The target is a type II toxin-antitoxin system VapC family toxin from Cytophagales.

Target sequence: MNQNTHILDTNILVLFVKNANFSQYFKAIYLDDSAKRVAVSIVSIGELDSIILQNEWGQKKIYQLNTILKNLDVISINNQAQVQAYSVLDAFSQGKLKNNPLPSGMTARNMGKNDLWIAATAYAISATLITTDKDFAHLDPQFITVDCIDIQRFK

Starting nanobody, numbered sequentially along the chain: QVQLQESGGGLVQPGGSLRLSCAASGRTSNIFEMSWFRQAPGKEREFVATAYVINGRTFYADSVQGRFTVSRDNAKNTVYLQMNSLKPEDTAVYYCAIIVFPSPTDPEEYWGQGTQVTVSS

Modelled complex:
């Protein structure tokens, strides 16, 4: 029933904070549309908090971050569907899943652990994964739907 | 610990239809996916279609997209393959395959024995 659920990778949140053209675009398309549910994984919150501490973000960036976060559902890692998806997506990505071999011409890869949890969450909640990163592309359309936004549009 | 039994194969004329069934029995409490593969004589086994349980997604090989439909009956742990507009190229032994998690840390893969589909040329 929830065909309009979207989950963000961490970089979308960083881009929203740092790029005014992107934040305007993202707000209009995703946040101002009441039919869309927009979510983020708890792992992305951890990554953001680390970035804030490392880069000593000032009040303007914190304000922008709070603007987007108040519109987001934060999804914990708390059920077996996420764990099962994590294991299958990782084995598939490494080319080690007999029932789901990598398509011909596709290179095996070792995905980052947080990326795996984000993708597993997208699978488990039937969400479209919004990203700027091509590291998820091999999962679409077999396991999840990936919307990869071209960041060059916002320079 | 899981048994897969395919049925519904047979001989059909080009342009005809068949419906394959695969029933899973045994320790089937946490099925992740149910899939169809096929193998023609002298060729490698190839992917046909998958139904994913958690999100209900289906996925098809390009060669069957639009002609074949995979579906599941949750109550019976059974996957179906409705094959329409059959071509001689579809002649193969069709295998059912499953990924199941009988416990959280124990993923298992199982294959059926196969059912013959012959499209007369």
């Amino acid at each position: 029933m929830n065909q309009n659920t979207h989950i963000l990778d961490t970089n979308i949140l960083v881009l929203f904070v740092k790029n005014a053209n992107f934040s305007q675009y993202f707000k209009a398309i995703y946040l101002d549309d009441s039919a869309k549910r927009v979510a983020v994984s708890i792992v992305s919150i951890g990554e953001l908090d680390s970035i804030i501490l490392q880069n000593e973000w000032g009040q303007k960036k914190i304000y922008q971050l709070n603007t987007i976060l108040k519109n987001l559902d934060v999804i914990s890692i708390n059920n077996q569907a996420q764990v099962q998806a994590y294991s299958v997506l990782d084995a598939f990505s490494q080319g080690k899943l007999k029932n789901n071999p990598l398509p011909s011409g596709m290179t095996a890869r070792n995905m980052g652990k947080n990326d795996l949890w984000i993708a597993a969450t997208a699978y488990a909640i039937s969400a479209t994964l919004i990203t700027t990163d091509k590291d998820f592309a091999h999962l679409d359309p077999q396991f999840i739907t990936v919307d990869c936004i071209d960041i060059q549009r916002f320079k | 610990q899981v048994q897969l039994q395919e049925s519904g194969g047979g001989l059909v004329q080009p342009g005809g239809s068949l419906r394959l069934s695969c029933a899973a029995s045994g320790r089937t409490s946490n099925i992740f996916e149910m899939s169809w593969f096929r193998q023609a004589p002298g060729k490698e086994r190839e992917f046909v279609a998958t139904a994913y349980v958690i999100n209900g997604r289906t996925f098809y090989a390009d060669s069957v997209q639009g002609r074949f439909t995979v579906s599941r009956d949750n109550a019976k742990n059974t996957v179906y393959l409705q094959m329409n507009s059959l071509k001689p190229e579809d002649t193969a032994v069709y295998y059912c395959a499953i990924i199941v998690f009988p416990s959280p840390t124990d993923p298992e893969e199982y294959w059926g024995q196969g059912t013959q589909v012959t499209v007369s040329s």

All structures and changes in binding described here were computed, not measured.

## Design 1: Arg57→Val + Phe59→Arg + Glu109→Gln

With the starting nanobody as the baseline, Arg57→Val + Phe59→Arg + Glu109→Gln raised predicted affinity. In CDR2, Arg57 had hydrogen-bonded to the target's Pro141–Thr145 stretch, while Phe59 rested on Pro141 and Gln142. Now Val57 only grazed the target's Ser126, and Arg59 took over, bonding to the Phe143 backbone and lying against Phe143 and Ile144. In CDR3, residue 109 traded the target's Asn99 for Leu97 and a hydrogen bond to the Lys98 backbone.

The pose shifted too, so no single edit could take the credit. This design became the current lead.

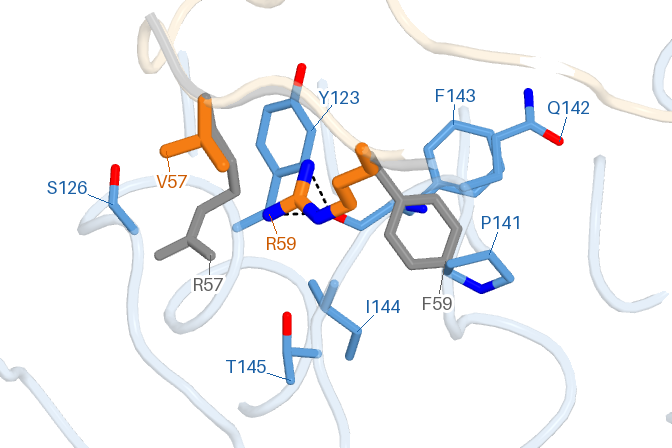
Phe59→Arg and Arg57→Val near the target's Ser126 and Pro141–Thr145, with old side chains gray, new ones orange and target residues blue. Only one of the repeated predictions is pictured each time, with dashes for its possible hydrogen bonds; the description keeps to bonds found in a majority of the models.

## Design 2: Ile99→Thr + Pro104→Asp

Carrying Ile99→Thr + Pro104→Asp, the nanobody was predicted to be a far weaker binder than the current lead, and it could not be placed reliably on the target. In CDR3, Ile99 had sat against the target's Val88 and Leu97, while Pro104 brushed Gln80. A small polar threonine plausibly suited that greasy patch poorly, though losing the proline may also have loosened the loop.

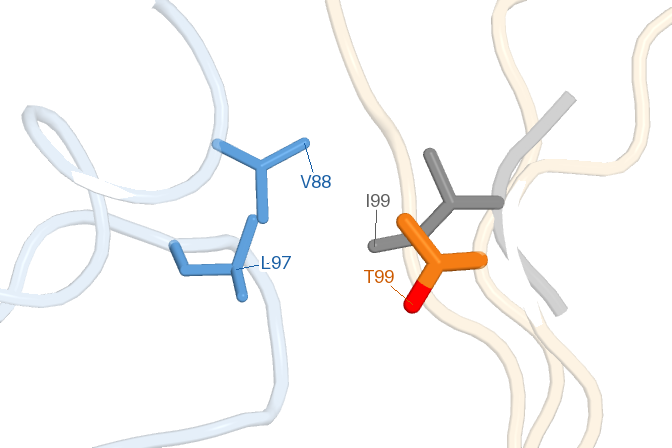
Ile99→Thr with the target's Val88 and Leu97.

## Design 3: Pro104→Glu

Pro104→Glu appeared to impair modelled binding. The proline's light touch on the target's Gln80 gave way to a glutamate with no lasting partner. Other contacts rearranged, and the binder's Gln109 lost its bond to the target's Lys98 backbone. Proline restricts backbone motion, so its value may have lain in shaping CDR3.

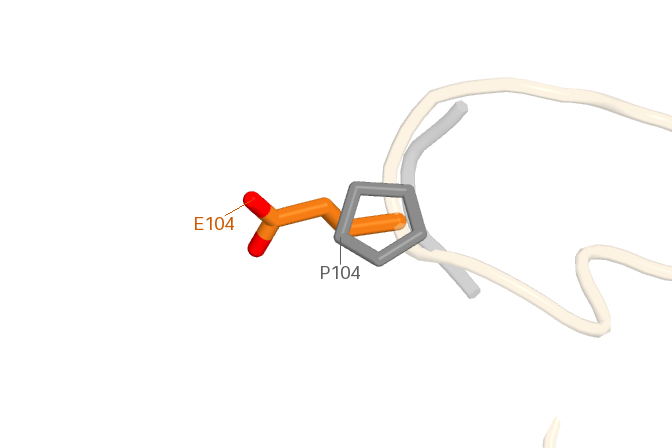
Pro104→Glu, with no target residue close enough to be drawn.

## Design 4: Asn30→Gln + Phe32→Ile + Gln109→Asp

In simulations of the complex, the Asn30→Gln + Phe32→Ile + Gln109→Asp variant was predicted to bind less favorably than the current lead. CDR1 position 30 had no steady contact either way. Phe32, however, had covered the target's Gln84, Ala85, Val88 and Tyr123, whereas the smaller isoleucine just skimmed Ala81 and Tyr123. Asp109 gave up the target's Leu97 and Lys98 for a faint touch on Asn99. Either loss could explain the drop.

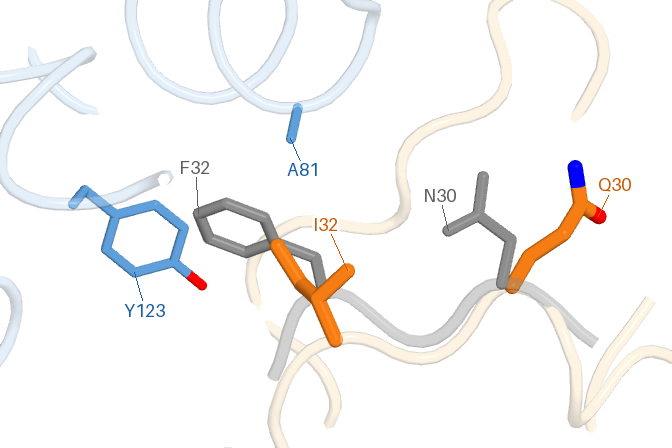
Phe32→Ile and Asn30→Gln, with the target's Ala81 and Tyr123.

## Design 5: Tyr52→His + Ile54→Val

Applied to the current lead, Tyr52→His + Ile54→Val was predicted to benefit binding. Since the pose shift in design 1, the binder's Tyr52 had lacked a steady partner. The more compact histidine nestled against the target's Tyr123 and Phe143 and hydrogen-bonded to the Gln142 backbone. Val54 kept the isoleucine's contacts with the target's Ala81 and Tyr123, and the binder's Arg59 reached Thr145.

Histidine, both aromatic and polar, looked the likelier contributor, though it was not tested alone. Both edits were carried forward.

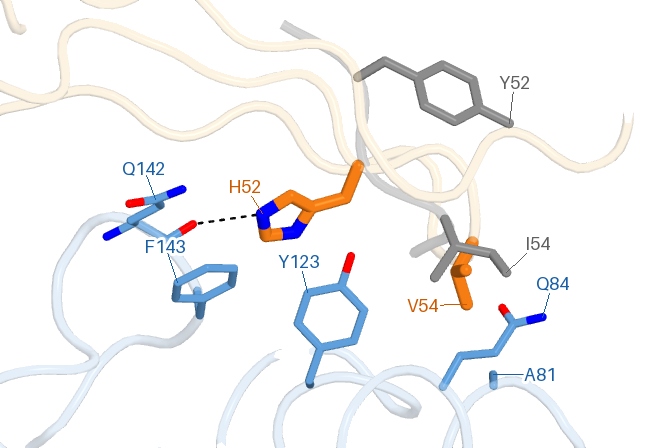
Ile54→Val and Tyr52→His among the target's Ala81, Gln84, Tyr123, Gln142 and Phe143.

## Design 6: Glu33→Leu

The Glu33→Leu variant's computed affinity was about the same as the current lead's. This CDR1 position swapped a hydrogen bond to the target's Gln142 for a slight brush with Phe143, while the binder's His52 and Asn55 engaged the target's Tyr123 more fully. The glutamate's bond therefore seemed dispensable, but leucine offered no net gain and was not kept.

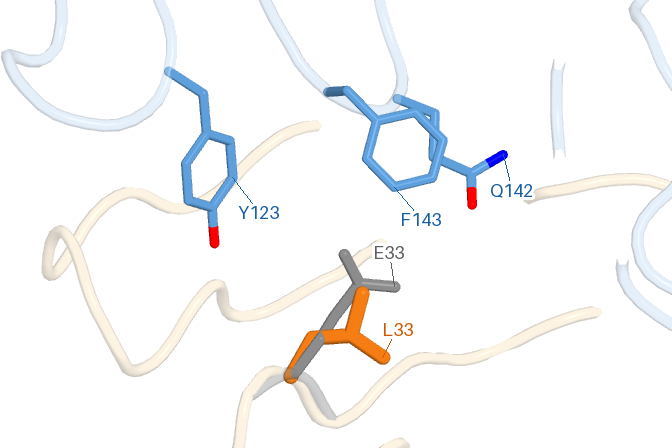
Glu33→Leu beside the target's Tyr123, Gln142 and Phe143.

## Design 7: Pro107→Met

Relative to the current lead, Pro107→Met raised predicted affinity. The CDR3 proline had made no sustained contact, but methionine reached the target's Val88 and Leu97, and the binder's Gln109 also settled against Lys98. A long, flexible, nonpolar side chain probably helped by burying more of this hydrophobic patch. This design became the current lead.

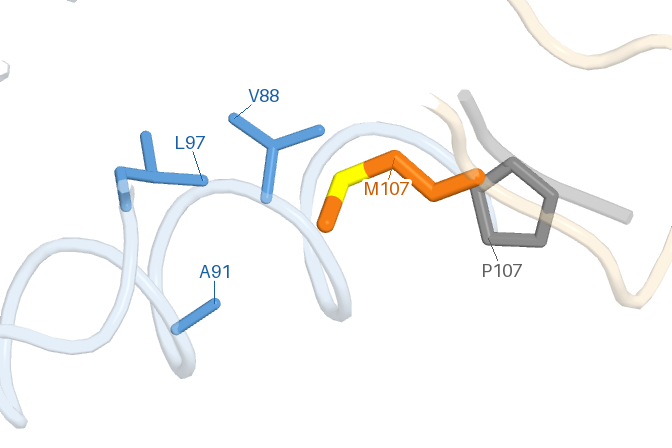
Pro107→Met with the target's Val88, Ala91 and Leu97.

## Design 8: Glu33→Ile + Phe101→Arg

With Glu33→Ile + Phe101→Arg, the nanobody was expected to be a much weaker binder than the current lead. Glu33 had bonded to the target's Gln142, and Phe101 in CDR3 had lain against Gln84 and Val88. The variant adopted a different pose, with Ile33 on the target's Ile52 and Leu53 and Arg101 in a salt bridge with Asp49. That pairing evidently did not make up for the original interface.

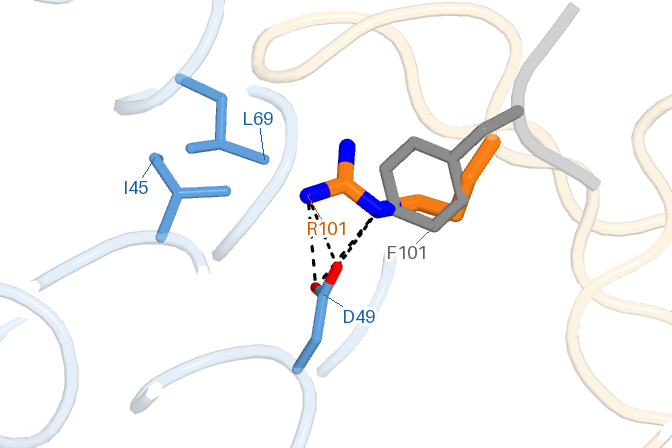
Phe101→Arg with the target's Ile45, Asp49 and Leu69.

## Design 9: Phe32→Tyr + Val57→Ile + Phe101→Leu

Phe32→Tyr + Val57→Ile + Phe101→Leu appeared to impair predicted binding severely, leaving no trustworthy model of the complex. Val57 had been marginal, but both phenylalanines had leaned on the target helix bearing Gln84 and Val88. An added hydroxyl at 32 may have been hard to accommodate, or leucine may have covered less than the ring at 101.

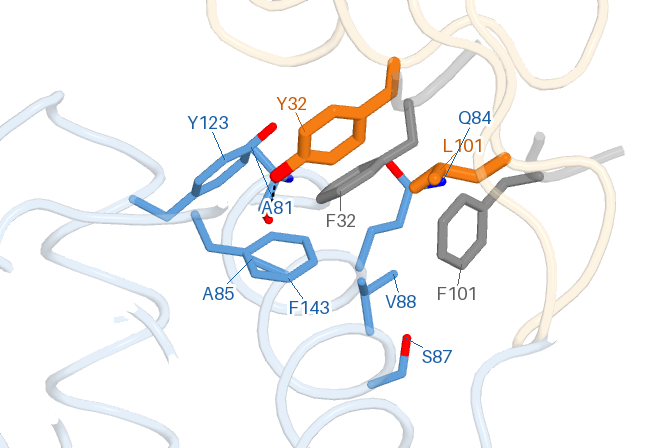
Phe32→Tyr and Phe101→Leu near the target's Gln84, Ala85, Val88 and Tyr123.

## Design 10: Asn55→Gln + Val57→Thr + Phe101→Val

In the modelled complex, the Asn55→Gln + Val57→Thr + Phe101→Val variant was predicted to bind far less favorably than the current lead. In CDR2, Gln55 kept the asparagine's bond to the target's Tyr123 backbone but no longer nestled against that residue, and Thr57 gained a hydrogen bond to Ser126. Val101 lost the target's Gln84 and hardly reached Val88, while the binder's His52 let go of Gln142 and Phe143. These losses apparently outweighed the new bond.

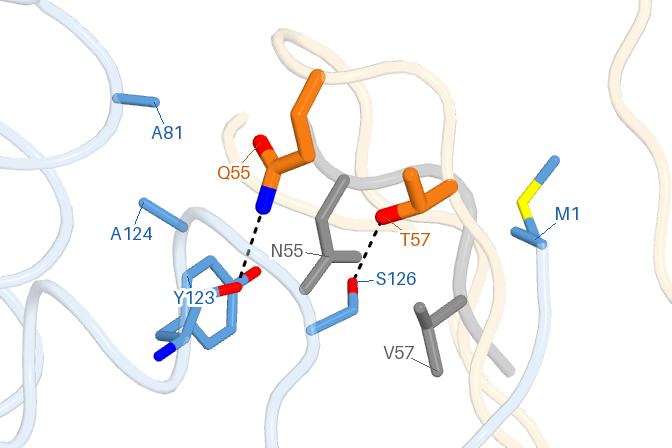
Asn55→Gln and Val57→Thr near the target's Tyr123, Ala124 and Ser126.

## Design 11: His52→Gln + Val54→Arg

His52→Gln + Val54→Arg was predicted to be detrimental to binding. Gln52 bonded to the backbone of the target's Gln142 and Phe143 and still touched Tyr123, but lacked histidine's snug fit against Phe143 and its bond to Tyr123. Arg54 exchanged valine's contacts with the target's Ala81 and Tyr123 for a hydrogen bond to Gln84. Polar bonds seemed a poor trade for close packing here.

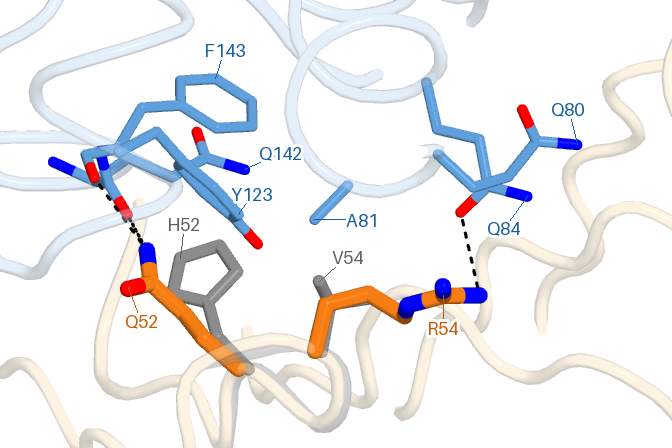
His52→Gln and Val54→Arg with the target's Ala81, Gln84, Tyr123, Gln142 and Phe143.

## Design 12: Phe101→Gln

The Phe101→Gln variant's modelled affinity was lower than the current lead's. Glutamine hydrogen-bonded to the target's Gln80 and Gln84 but left Val88, and the binder's Met107 slipped off Leu97. As a lone edit, this was the clearest sign that position 101 benefits more from a broad nonpolar ring than from hydrogen bonds to the helix.

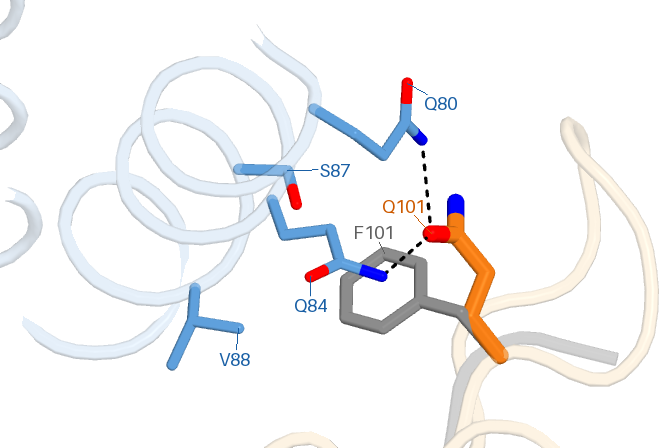
Phe101→Gln beside the target's Gln80, Gln84, Ser87 and Val88.

## Design 13: His52→Asn + Arg59→Phe + Gln109→Glu

Against the current lead, His52→Asn + Arg59→Phe + Gln109→Glu sharply lowered predicted affinity, and no convincing pose emerged. In the lead, Arg59 lay along the target's Pro141–Thr145 stretch, bonding to the Pro141 and Ile144 backbones and to Thr145. A phenylalanine side chain cannot make such bonds. The binder also lost its ring at 52 and gained a charge near the target's Leu97, so the cause remained uncertain.

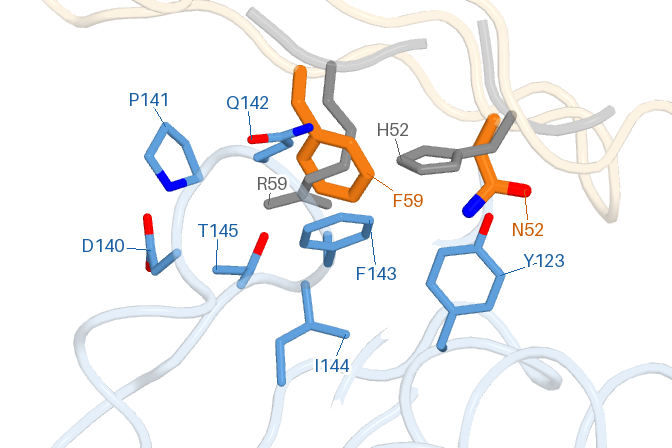
Arg59→Phe and His52→Asn with the target's Tyr123 and Asp140–Thr145.

## Design 14: His52→Tyr + Arg59→Phe

Carrying His52→Tyr + Arg59→Phe, the nanobody was predicted to bind far more weakly than the current lead, again without a dependable pose. The edits removed the histidine wedged against the target's Tyr123 and Phe143 and the arginine along Pro141–Thr145. Both replacements came from the starting nanobody, but there Arg57 had supplied hydrogen bonds to that stretch. The result suggested that CDR2 needs an arginine at one position or the other.

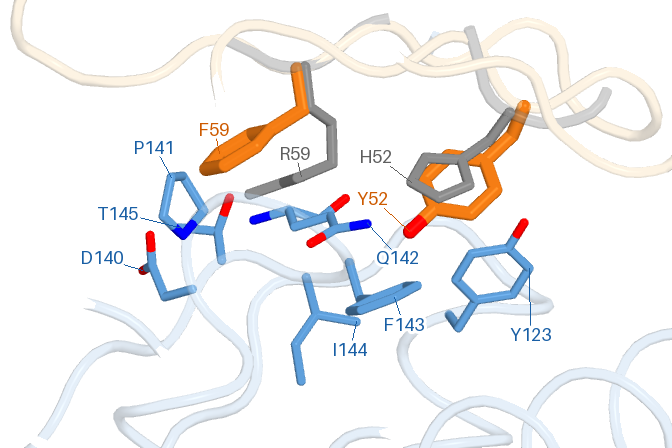
Arg59→Phe and His52→Tyr near the target's Tyr123, Pro141, Phe143 and Thr145.

## Design 15: Val57→His + Arg59→Val + Phe101→Thr

Val57→His + Arg59→Val + Phe101→Thr appeared to damage computed binding badly, and the nanobody's placement was uncertain. Val57 had only skimmed the target's Ser126, but the other edits put short side chains where Arg59 had spanned Pro141–Thr145 and Phe101 had covered Gln84 and Val88. Two separate footholds were probably weakened at once.

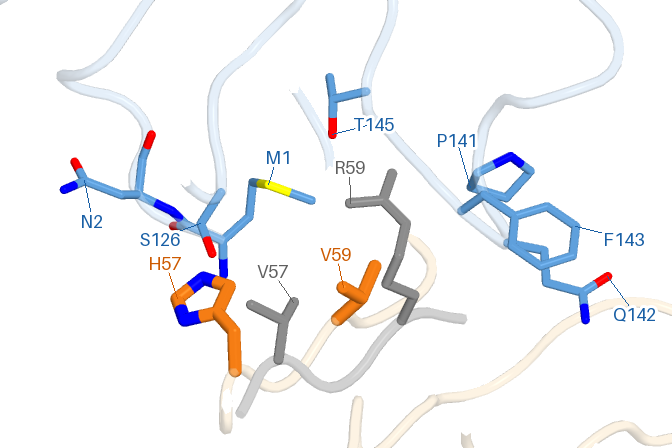
Arg59→Val and Val57→His near the target's Ser126, Pro141, Phe143 and Thr145.

## Design 16: His52→Phe + Val57→His + Met107→Val

From simulations, the His52→Phe + Val57→His + Met107→Val variant was expected to bind much less favorably than the current lead. Phe52 still fitted against the target's Tyr123 and Phe143 but could not make histidine's hydrogen bonds. His57 made fuller contact with the target's Ser126, while Val107 fell short of Val88 and Leu97. Lost polarity at 52 and lost reach at 107 were both plausible causes.

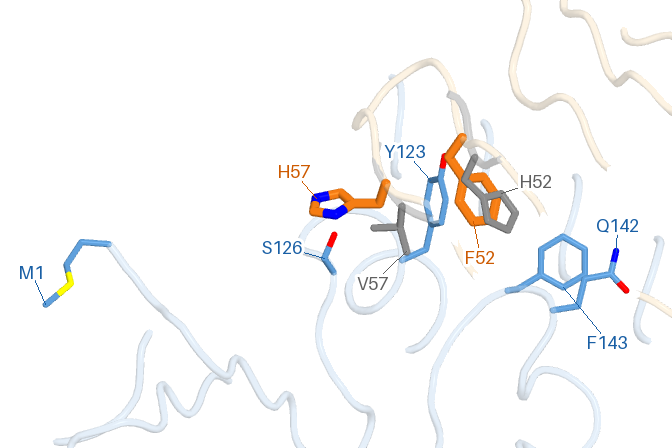
His52→Phe and Val57→His with the target's Tyr123, Ser126, Gln142 and Phe143.

## Design 17: Glu33→Leu + Phe101→His + Gln109→Asp

Applied to the current lead, Glu33→Leu + Phe101→His + Gln109→Asp was predicted to hurt binding. Leu33 traded the target's Gln142 for Phe143, and His101 kept Gln84 but lost Val88. Asp109 retained the target's Leu97 and the Lys98 backbone bond and added bonds to Asn99, although the binder's Trp111 lost its own bond to Lys98. Since Glu33→Leu alone had been roughly neutral, suspicion fell on the other edits, especially the more polar ring at 101.

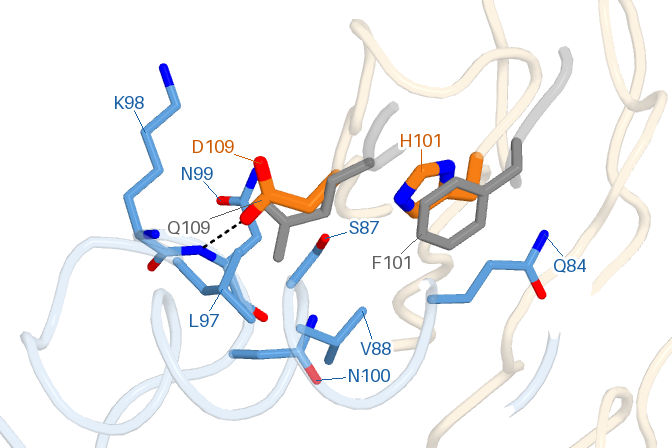
Gln109→Asp and Phe101→His with the target's Gln84, Val88 and Leu97–Asn100.

## Design 18: Glu33→Gln + Asn55→Asp

The Glu33→Gln + Asn55→Asp variant's expected affinity was far lower than the current lead's. Gln33 left the target's Gln142 to bond with Tyr123 and touch Phe143. Asp55 lost the asparagine's hold on the target's Tyr123, perhaps because a carboxylate cannot donate a hydrogen bond to a backbone carbonyl. The binder's His52 also came away from the target's Gln142 and Phe143, and Val54 from Ala81, suggesting a wider disturbance of CDR2.

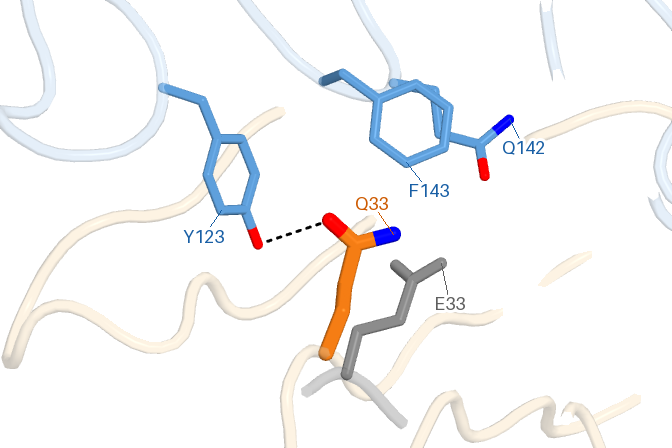
Glu33→Gln beside the target's Tyr123, Gln142 and Phe143.

## What the predictions favor

The best design overall was design 7, carrying Tyr52→His + Ile54→Val + Arg57→Val + Phe59→Arg + Pro107→Met + Glu109→Gln. It was predicted to bind far better than the starting nanobody, with a confidently modelled interface.

Final sequence: QVQLQESGGGLVQPGGSLRLSCAASGRTSNIFEMSWFRQAPGKEREFVATAHVVNGVTRYADSVQGRFTVSRDNAKNTVYLQMNSLKPEDTAVYYCAIIVFPSPTDMEQYWGQGTQVTVSS

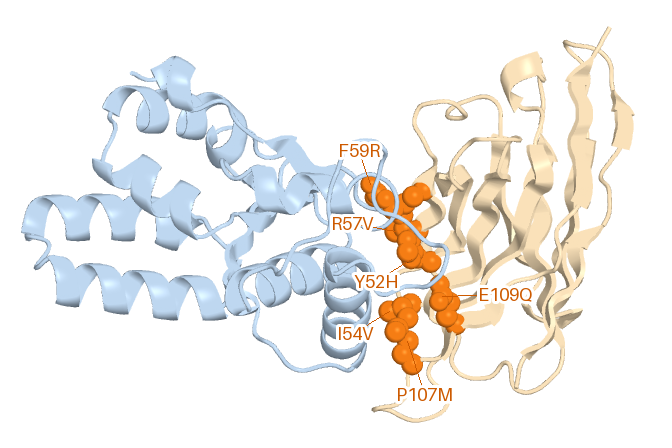
The whole final complex, with the target pale blue, the binder pale orange and side chains that differ from the start as orange spheres.

Across the target's Gln84, Val88 and Leu97, the predictions favored nonpolar cover from the binder: phenylalanines at 32 and 101, isoleucine at 99 and a long methionine at 107. Beside these, Gln109 met the target's Lys98 backbone, and the framework residues Phe37, Arg45, Phe47 and Trp111 added support.

Around the target's Tyr123 and Pro141–Thr145, they favored side chains that both pack and donate hydrogen bonds, namely the binder's His52, Asn55 and Arg59, with a small hydrophobic Val54 alongside. Binder position 33 tolerated leucine, and 57 made little contact.

The predictions argued against replacing Phe101, leaving CDR2 without its arginine, or putting an acid at binder position 55 or in place of Pro104, though much of that evidence came from combined edits. Above all, designs that gained hydrogen bonds while giving up close nonpolar contact repeatedly fared worse in the models.